Biochemist: How does a nanobody grip a surface where greasy side chains lie among so many carboxylates? It has to cover the former without stranding the latter away from water. The target is a DUF6894 domain-containing protein from Rhizobium sp. BG4.

Target sequence: MRYFFNVKSEAFDEIDKEGSDFPDVAAAHQEAVRSAREMVAELVLNDDRIDGMRYEIADEANEVVATVWFRDVLKLD

Starting nanobody: QVQLQESGGGLVQAGGSLRLSCAASGSTYLIIRMGWYRQAPGKEREFVAGISIFGNTRYADSVKGRFTISRDNDTVYLQMNSLKPEDTAVYYCAAREFGPVRRSGSKEYWGQGTQVTVSS

Predicted structure:
């Protein structure tokens, strides 16, 4: 099934035009968490903010089926 | 891939102003930063100014208060005021793109450069 990993924030929206195939939403969500961690690491190294930033995972009907908040991929007690 | 095209360079008298622009084109996903570097003859390329996708700006100390960076989507601008002969250099646009899911990670892209010459 094709899923689209749109990046949303208060400052910008970026639409994933290509999409990627995954067996289900759980697999798509797991990959989005991995990707978000990579992006957060780069943003932190460059003194950028991550507040409000998230993936909104959409299906082929453009329905949001999962959300990955970038702040939630950090292990902060 | 991403291609960067600079414009706005030229010859100007000291104290004058120029506005550089740089547009990113091609297949892009997320350009998280854009900026300007410069290289004078016989010198290393140095950072001038940068702006993140969130609008956060950074400047080299040598240009603070004189240069202003701004960004509109995937186009970046550099307003250069109170130009000095020391600002003479080739100015390069740079962009950092974070790739799509499955092929994430960042890549850096550079323009061909535009000449800025400040005469006394």
């Amino acid at each position: 099934m094709r899923y689209f990993f749109n990046v949303k924030s208060e400052a910008f929206d970026e639409i994933d035009k290509e999409g990627s195939d995954f067996p289900d939403v759980a697999a798509a969500h797991q990959e989005a968490v991995r990707s978000a961690r990579e992006m957060v690491a780069e943003l932190v190294l460059n003194d950028d903010r991550i507040d409000g930033m998230r993936y909104e995972i959409a299906d082929e009907a453009n329905e949001v089926v999962a959300t990955v908040w970038f702040r939630d991929v950090l292990k902060l007690d | 891939q991403v291609q960067l095209q600079e414009s706005g360079g030229g010859l100007v008298q000291a104290g004058g102003s120029l506005r550089l622009s740089c547009a990113a084109s091609g297949s892009t996903y997320l350009i998280i930063r854009m900026g300007w570097y410069r290289q004078a003859p016989g010198k290393e390329r140095e950072f001038v100014a940068g702006i993140s996708i969130f609008g956060n700006t950074r400047y080299a100390d040598s240009v603070k208060g004189r240069f202003t960076i701004s960004r509109d989507n995937d186009t970046v601008y550099l307003q250069m005021n109170s130009l000095k002969p020391e600002d003479t250099a080739v100015y390069y646009c740079a962009a950092r793109e974070f790739g799509p899911v499955r092929r994430s990670g960042s890549k850096e892209y550079w323009g061909q450069g535009t000449q800025v010459t400040v005469s006394s």

Structural biologist: All the structures and binding outcomes here are computed, with no experiment behind them. Numbering runs sequentially along each chain, without an antibody scheme. Mutated residues always belong to the binder, and the partners they touch to the target. The parent is the best design so far.

Biochemist: Take histidine in place of Tyr29, arginine in place of Leu30, serine in place of Phe54 and lysine in place of Ser106. Tyr29 hydrogen-bonds to the target's Phe5 backbone, Leu30 and Phe54 flank Phe12, and Ser106 bonds to Glu42. Would binding be better or worse?

Structural biologist: Far worse, by prediction, and no reliable complex emerges. Stripping hydrophobic cover from Phe12 is a plausible cause.

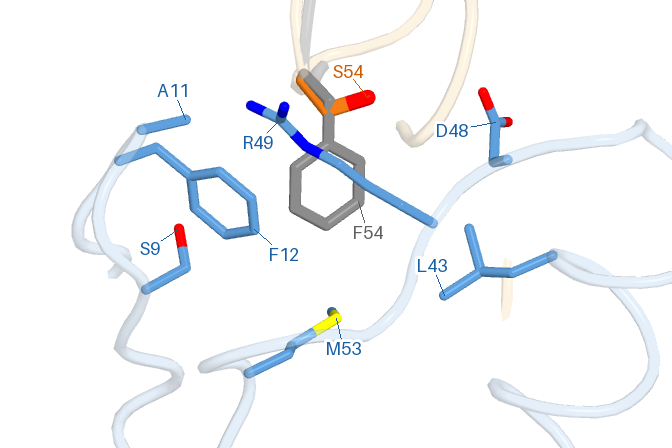
Serine in place of Phe54, overlaid on the parent's pose near Phe12, Arg49 and Met53, with the old side chain gray, the new orange and target residues blue. Throughout, dashed lines are the polar contacts of just the one model drawn; the description keeps to bonds found in a majority of the models.

Biochemist: Consider tyrosine in place of Ser52 and of Phe98, glutamine in place of Arg102 and histidine in place of Ser104. The originals contact, respectively, the target's Asp48; Glu38 and Met39; Asp21 and Phe22; and Arg34 and Glu38. Does this weaken binding?

Structural biologist: Yes, the models say so. Tyr52 reaches Asn46 and Tyr98 bonds to Glu42, but Gln102 and His104 find no lasting partners. Those CDR3 losses may outweigh the additions.

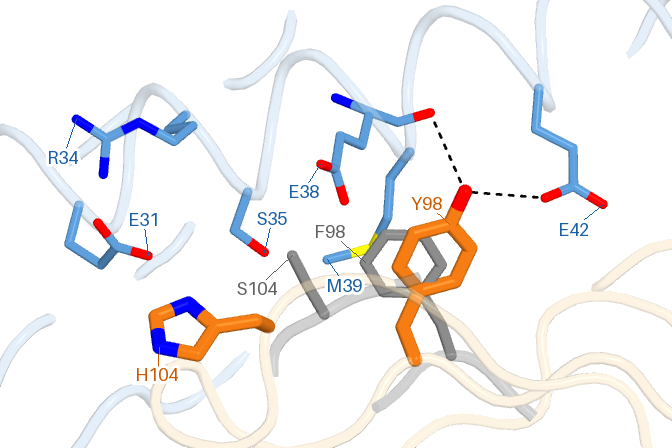
Tyrosine in place of Phe98 and histidine in place of Ser104, with the target's Arg34, Glu38, Met39 and Glu42.

Biochemist: What about methionine in place of Ile32, glutamine in place of Arg33, glycine in place of Ser52 and tyrosine in place of Ile53? Ile32 touches Glu42, Arg33 salt-bridges it, Ser52 bonds to Asp48 and Ile53 rests on Phe12. Gain or loss?

Structural biologist: A predicted loss. Met32 meets Leu43 and Tyr53 adds a bond to Glu14, but Gly52 hardly reaches Asp48, and Gln33 offers Glu42 only a neutral hydrogen bond. The acidic patch seems less well satisfied.

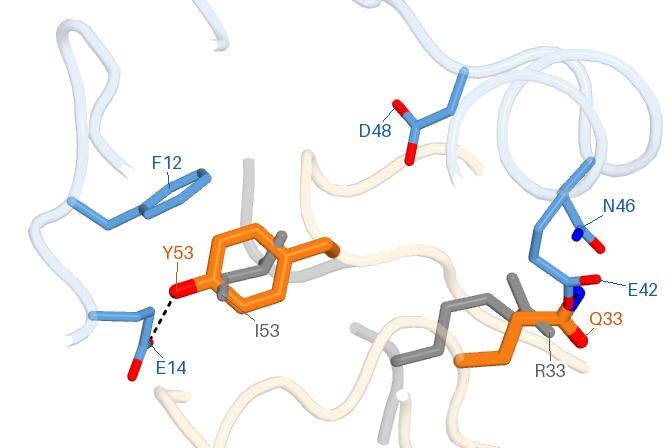
Glutamine in place of Arg33 and tyrosine in place of Ile53, with the target's Phe12, Glu14, Glu42 and Asn46.

Biochemist: Tyr29 also lies against the target's Asp16, while Phe98 covers Glu38 and Met39. Tell me whether serine in place of Tyr29, with leucine in place of Phe98, hurts or helps.

Structural biologist: It hurts predicted binding. Leu98 keeps both partners, whereas Ser29 loses touch with the target. I suspect the missing tyrosine, though neither mutation appears alone.

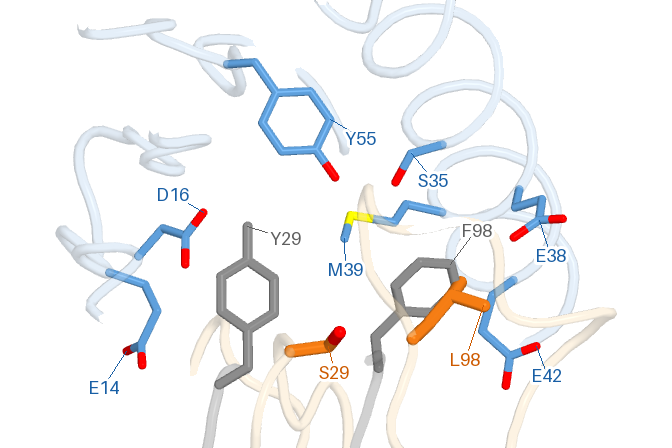
Leucine in place of Phe98 and serine in place of Tyr29, with the target's Asp16, Glu38 and Met39.

Biochemist: Take tyrosine in place of Phe54, glycine in place of Arg96, threonine in place of Ser104 and aspartate in place of Ser106. Phe54 sits among Ala11, Phe12, Arg49 and Met53; the others make polar contacts with Arg34, Glu38 or Glu42. Which way does binding move?

Structural biologist: Downward in the prediction, and the pose shifts. Tyr54 keeps its neighbors and adds Leu43 and Asp48, but the other three disengage. Aspartate is probably unwelcome near Glu42.

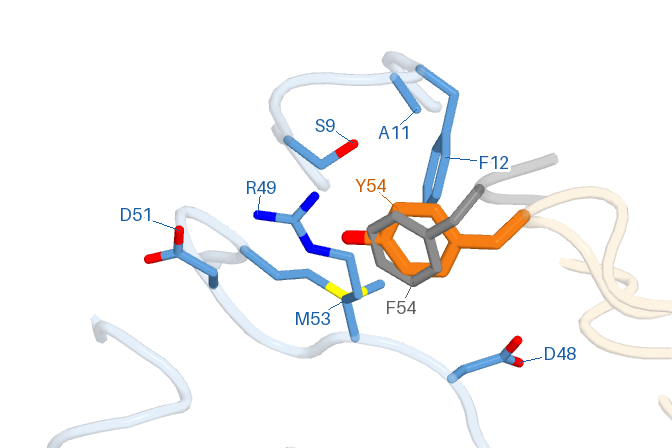
Tyrosine in place of Phe54, with the target's Ala11, Phe12, Asp48, Arg49 and Met53.

Biochemist: Now leucine in place of Ile53, arginine in place of Gly99, proline in place of Arg103 and alanine in place of Ser106. Ile53 touches Phe12, Ser106 bonds to Glu42, and the other two have no stable partners. Better or worse?

Structural biologist: Better, as modeled, so this becomes the parent. Arg99 salt-bridges Glu18, Leu53 keeps Phe12 and adds a backbone bond to Asp48, and Ala106 rests against Glu42. The new charge pair may help, and Pro103 could stiffen CDR3 without touching the target, but the credit cannot be divided.

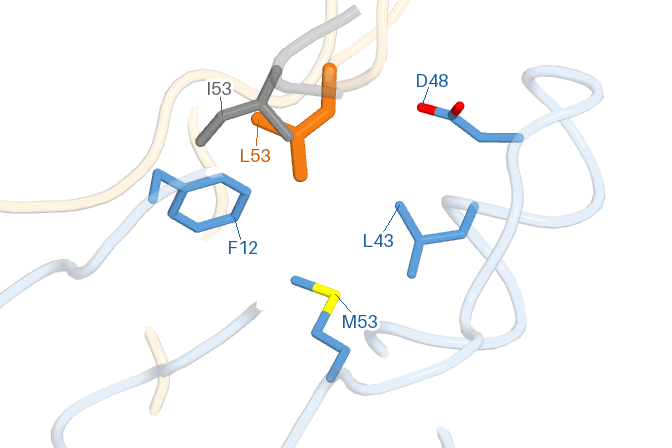
Leucine in place of Ile53, with the target's Phe12, Leu43, Asp48 and Met53.

Biochemist: Leu30 touches Phe12, Glu14 and Met39, and Phe98 now spans Glu38, Met39 and Glu42. Does phenylalanine in place of Leu30, with arginine in place of Phe98, weaken binding?

Structural biologist: It does, computationally. Phe30 adds Met53, and Arg98 salt-bridges both glutamates but leaves Met39. Exposed salt bridges may not repay lost nonpolar packing.

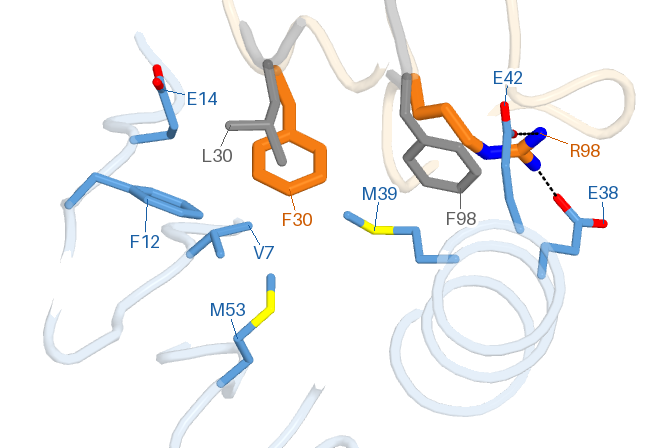
Phenylalanine in place of Leu30 and arginine in place of Phe98, with the target's Phe12, Glu38, Met39 and Glu42.

Biochemist: Consider aspartate in place of Asn56, threonine in place of Arg96, arginine in place of Pro100 and asparagine in place of Ala106. Asn56 bonds to Asp47 and Asp48, Pro100 lies on Phe5 and Tyr55, and the others contact Glu42. A gain or a loss?

Structural biologist: The models indicate a loss. Asp56 pairs with Arg49, Asn106 bonds to Glu42 and Arg100 extends to Glu14 and Asp16. However, the pose moves and the binder's Tyr29 loses contacts, perhaps crowded by that long arginine.

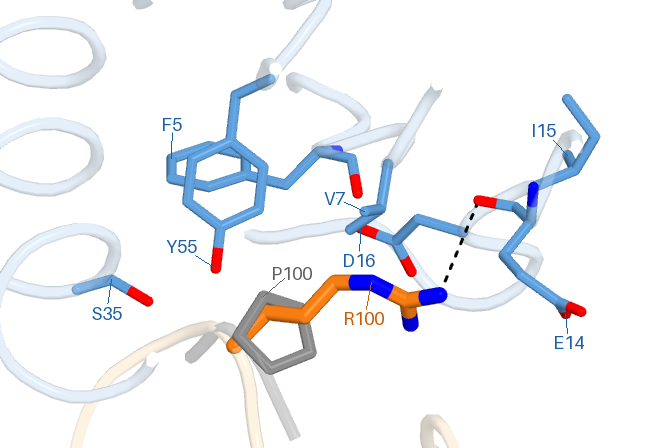
Arginine in place of Pro100, with the target's Phe5, Glu14, Asp16 and Tyr55.

Biochemist: Ser52 hydrogen-bonds to Asp48, and Arg96 salt-bridges Glu42. Does arginine in place of Ser52, with asparagine in place of Arg96, hurt or help?

Structural biologist: It is predicted to help, and this variant takes over as parent. Arg52 salt-bridges Asp48, while Asn96 has no steady partner. In CDR1, Ser27 and Thr28 gain backbone bonds to the target's Lys17, although Tyr29 loses its bond to Phe5. Positive charge may be better spent at Asp48, since the binder's Arg33 can serve Glu42.

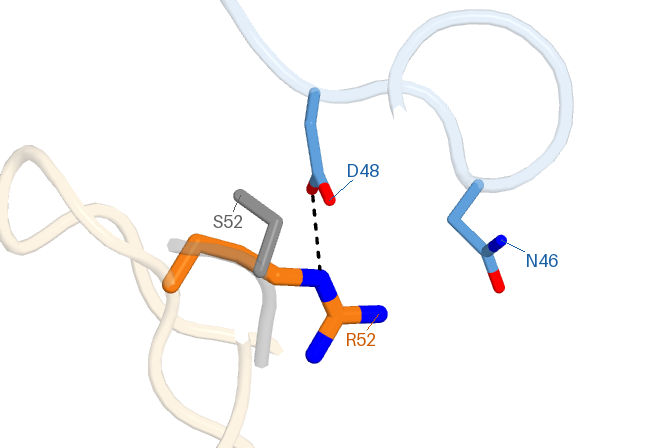
Arginine in place of Ser52, with the target's Asn46 and Asp48.

Biochemist: Arg33 now bridges Glu42 and Asp48. Pro100 covers Phe5 and Tyr55, its backbone bonding to Arg34 and Ser35. Where do proline in place of Arg33 and leucine in place of Pro100 push binding?

Structural biologist: Steeply downward in the models, with no trustworthy pose. Proline cannot replace those salt bridges and may distort the backbone; the leucine could contribute too.

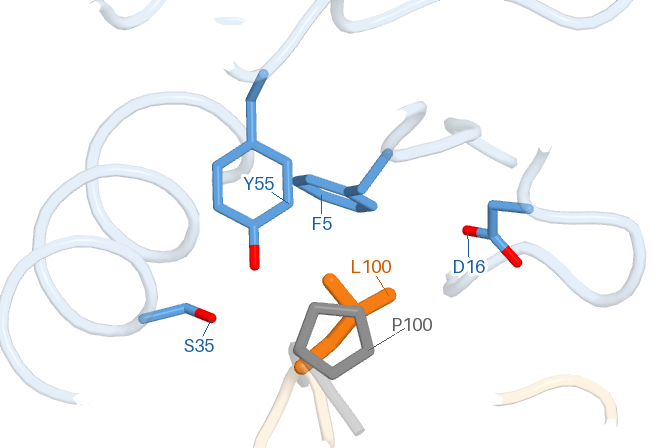
Leucine in place of Pro100, with the target's Phe5, Asp16, Ser35 and Tyr55.

Biochemist: Take phenylalanine in place of Leu53 and of Arg58, valine in place of Phe54 and leucine in place of Ala106. Leu53 and Phe54 share the target's Phe12 and Met53, Arg58 pairs with Asp47, and Ala106 touches Glu42. Better or worse?

Structural biologist: Predicted to be much worse, without a dependable binding mode. Valine probably underfills the phenylalanine's niche, and Asp47 loses its countercharge. Hydrophobicity alone does not seem enough.

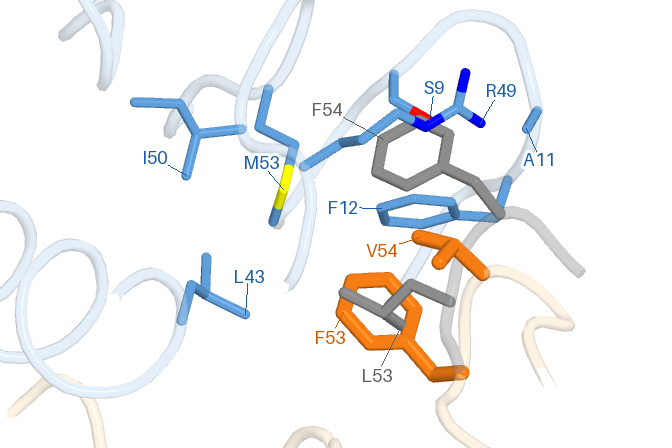
Valine in place of Phe54 and phenylalanine in place of Leu53, with the target's Phe12, Arg49 and Met53.

Biochemist: Thr28 lies against Lys17 and Glu18, and Pro100 against Phe5 and Tyr55. Does serine in place of Thr28, with leucine in place of Pro100, weaken binding?

Structural biologist: Yes, greatly, according to the prediction. Ser28 only grazes Glu18, and the Lys17 bonds vanish. Leu100 keeps both aromatics and reaches Asp16, but loses the backbone bonds to Arg34 and Ser35, suggesting a less well seated loop.

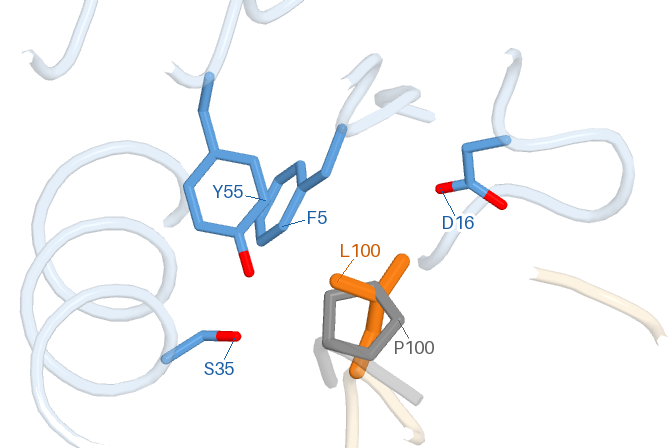
Leucine in place of Pro100, with the target's Phe5, Asp16, Ser35 and Tyr55.

Biochemist: Suppose leucine in place of Pro100, on that same aromatic patch, comes with serine in place of Arg52, which salt-bridges Asp48. Gain or loss?

Structural biologist: A large computed loss. Ser52 retains a hydrogen bond to Asp48, and Leu100 again lacks the backbone bonds, while CDR1 releases Lys17. Leucine is the common suspect in these variants, though it never appears alone.

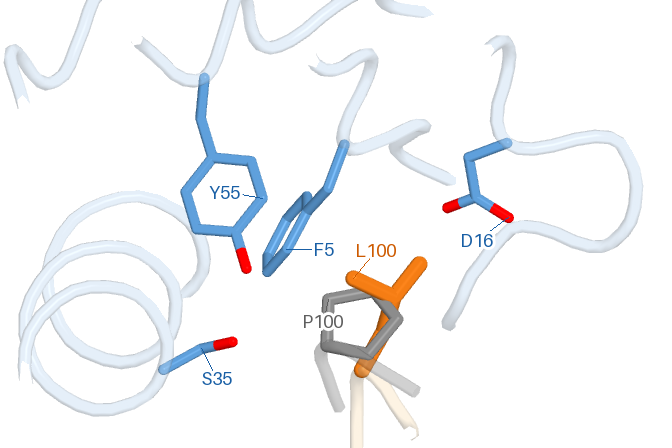
Leucine in place of Pro100, with Phe5, Asp16, Ser35 and Tyr55 of the target.

Biochemist: Consider arginine in place of Thr28 and of Leu30, histidine in place of Arg33 and tyrosine in place of Ser104. Thr28 holds Lys17, Leu30 touches Val7 and Phe12, Arg33 bridges Glu42 and Asp48, and Ser104 bonds to Arg34 and Glu38. Does that hurt or help?

Structural biologist: It should hurt badly; the models settle on no convincing complex. Arg30 would bring charge into a nonpolar patch, and histidine is shorter than Arg33 and mostly neutral.

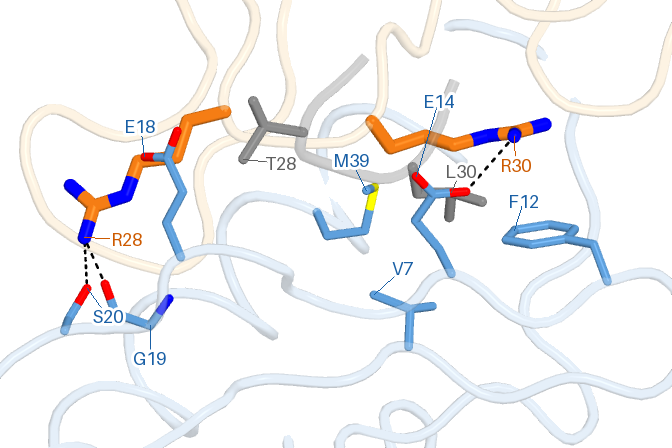
Arginine in place of Leu30 and of Thr28, with the target's Val7, Phe12, Glu14 and Glu18.

Biochemist: Take proline in place of Arg33, the partner of Glu42 and Asp48, and aspartate in place of Phe54, which nestles among Phe12, Arg49, Ile50 and Met53. Which direction does binding take?

Structural biologist: Sharply down, as computed, leaving the pose uncertain. Even with Arg49 nearby, burying a carboxylate there is probably costly, and Arg33's salt bridges go too.

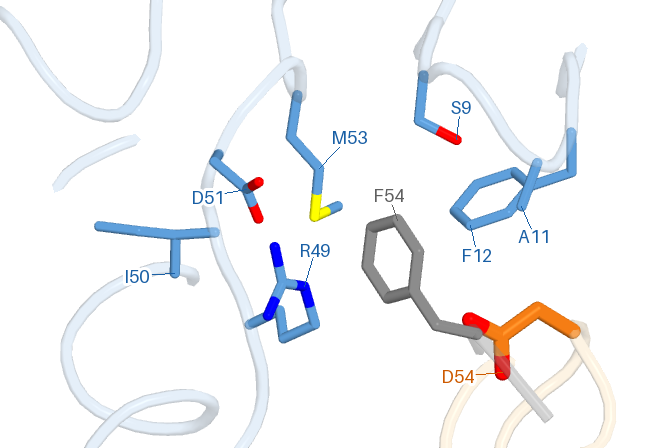
Aspartate in place of Phe54, with the target's Phe12, Arg49, Ile50 and Met53.

Biochemist: What about proline in place of Thr28, threonine in place of Leu30, aspartate in place of Ser104 and leucine in place of Gly105? The first two contact Lys17 and Phe12 respectively; Ser104 bonds to Glu38, which Gly105 just brushes. Better or worse?

Structural biologist: Much worse, apparently, with no credible modeled pose. Proline lacks a backbone NH, threonine offers less nonpolar surface, and Asp104 could repel Glu38. Any of these might matter.

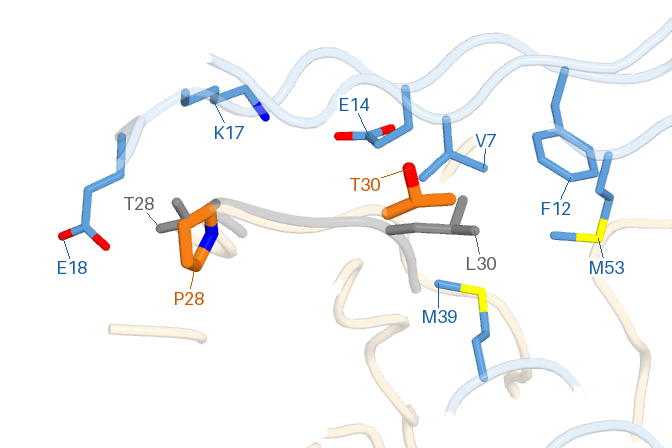
Threonine in place of Leu30 and proline in place of Thr28, overlaid on the parent's pose near the target's Val7, Phe12 and Lys17.

Biochemist: Take glycine in place of Ser27, alanine in place of Leu30, aspartate in place of Asn56 and isoleucine in place of Phe98. Ser27's backbone holds Lys17, Leu30 covers Val7 and Phe12, Asn56 skims Asp47 and Asp48, and Phe98 covers Met39. Is binding weakened?

Structural biologist: Severely, the prediction suggests, and no placement is reliable. Two hydrophobic contacts shrink while an acid arrives beside acids, which probably compounds the damage.

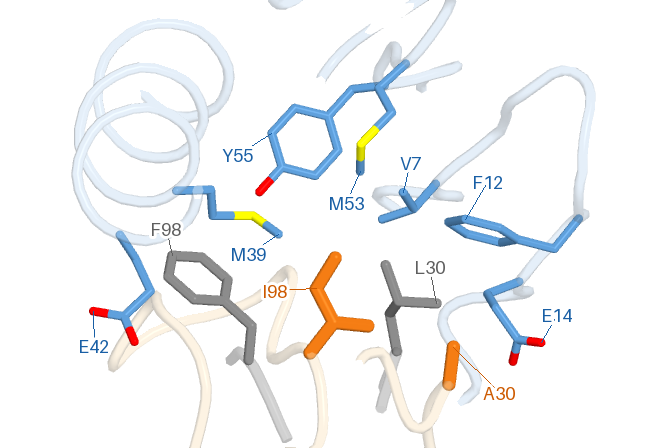
Alanine in place of Leu30 and isoleucine in place of Phe98, with the target's Val7, Phe12 and Met39.

Biochemist: Consider phenylalanine in place of Leu30 and leucine in place of Phe54, both beside Phe12, plus alanine in place of Pro100, on Phe5 and Tyr55, and of Ser104, bonded to Arg34 and Glu38. Gain or loss?

Structural biologist: A heavy predicted loss. Phe30 adds Met39 and Met53, and Ala100 keeps both aromatics. But Leu54 retains only Phe12 and Arg49, Ala104 loses serine's hydrogen bonds, and CDR1 leaves Lys17. Extra bulk at position 30 seems unable to compensate.

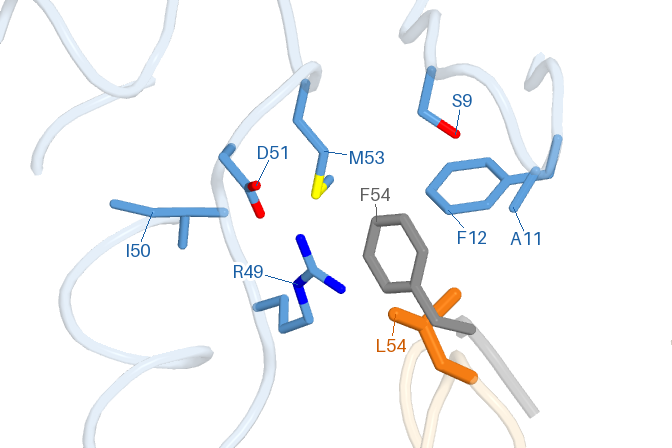
Leucine in place of Phe54, with the target's Ala11, Phe12, Arg49, Ile50 and Met53.

Biochemist: Take lysine in place of Tyr29, phenylalanine in place of Leu53, glutamate in place of Phe54 and tyrosine in place of Pro100. Tyr29 contacts Asp16 and Glu18, the next two share Phe12 and Met53, and Pro100 covers Phe5. Does this hurt or help?

Structural biologist: It hurts considerably in the models, which give no firm pose. Glu54 would put charge against hydrophobic residues, and Tyr100 may be too bulky, but their effects cannot be separated.

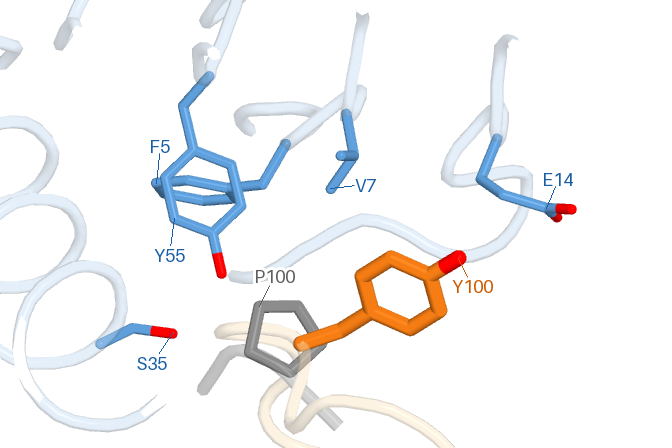
Tyrosine in place of Pro100, with the target's Phe5, Val7, Ser35 and Tyr55.

Biochemist: Which design comes out best overall?

Structural biologist: The parent carrying Arg52, Leu53, Asn96, Arg99, Pro103 and Ala106. Its interface is confidently modeled, and its predicted binding is far better than the starting nanobody's.

Its sequence: QVQLQESGGGLVQAGGSLRLSCAASGSTYLIIRMGWYRQAPGKEREFVAGIRLFGNTRYADSVKGRFTISRDNDTVYLQMNSLKPEDTAVYYCAANEFRPVRPSGAKEYWGQGTQVTVSS

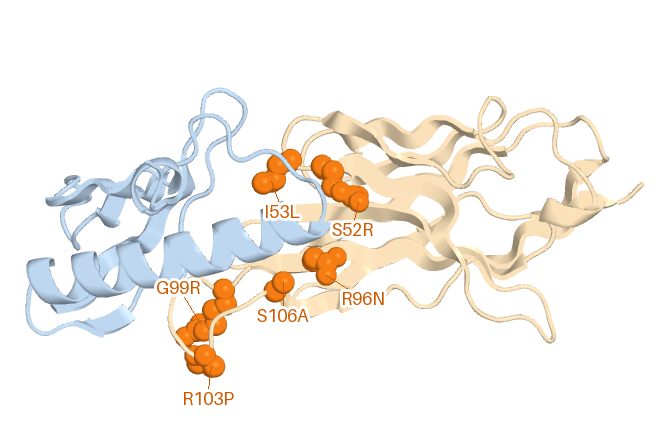
The final complex, with the target pale blue, the binder pale orange and side chains that differ from the start as orange spheres.

Biochemist: So what does this target want from a binder?

Structural biologist: The predictions favor fitted hydrophobic contacts bordered by arginines, although grouped mutations make each preference an inference. The binder's Leu30, Leu53 and aromatic Phe54 surround the target's Phe12. Phe98 covers Met39, compact Pro100 sits on Phe5 and Tyr55, and Val101 reaches Phe22.

Around them, the binder's Arg33, Arg52, Arg58 and Arg99 answer the target's Glu42, Asp48, Asp47 and Glu18. Small, polar Ser104 bonds to Arg34 and Glu38, Tyr29 lies against Asp16, and the CDR1 backbone holds Lys17.

The models disfavor variants with charged or small side chains at binder positions 30 and 54, bulkier ones at 100, replacements for Arg33, or new acids beside the target's carboxylates. Added salt bridges look most useful when the hydrophobic packing stays intact.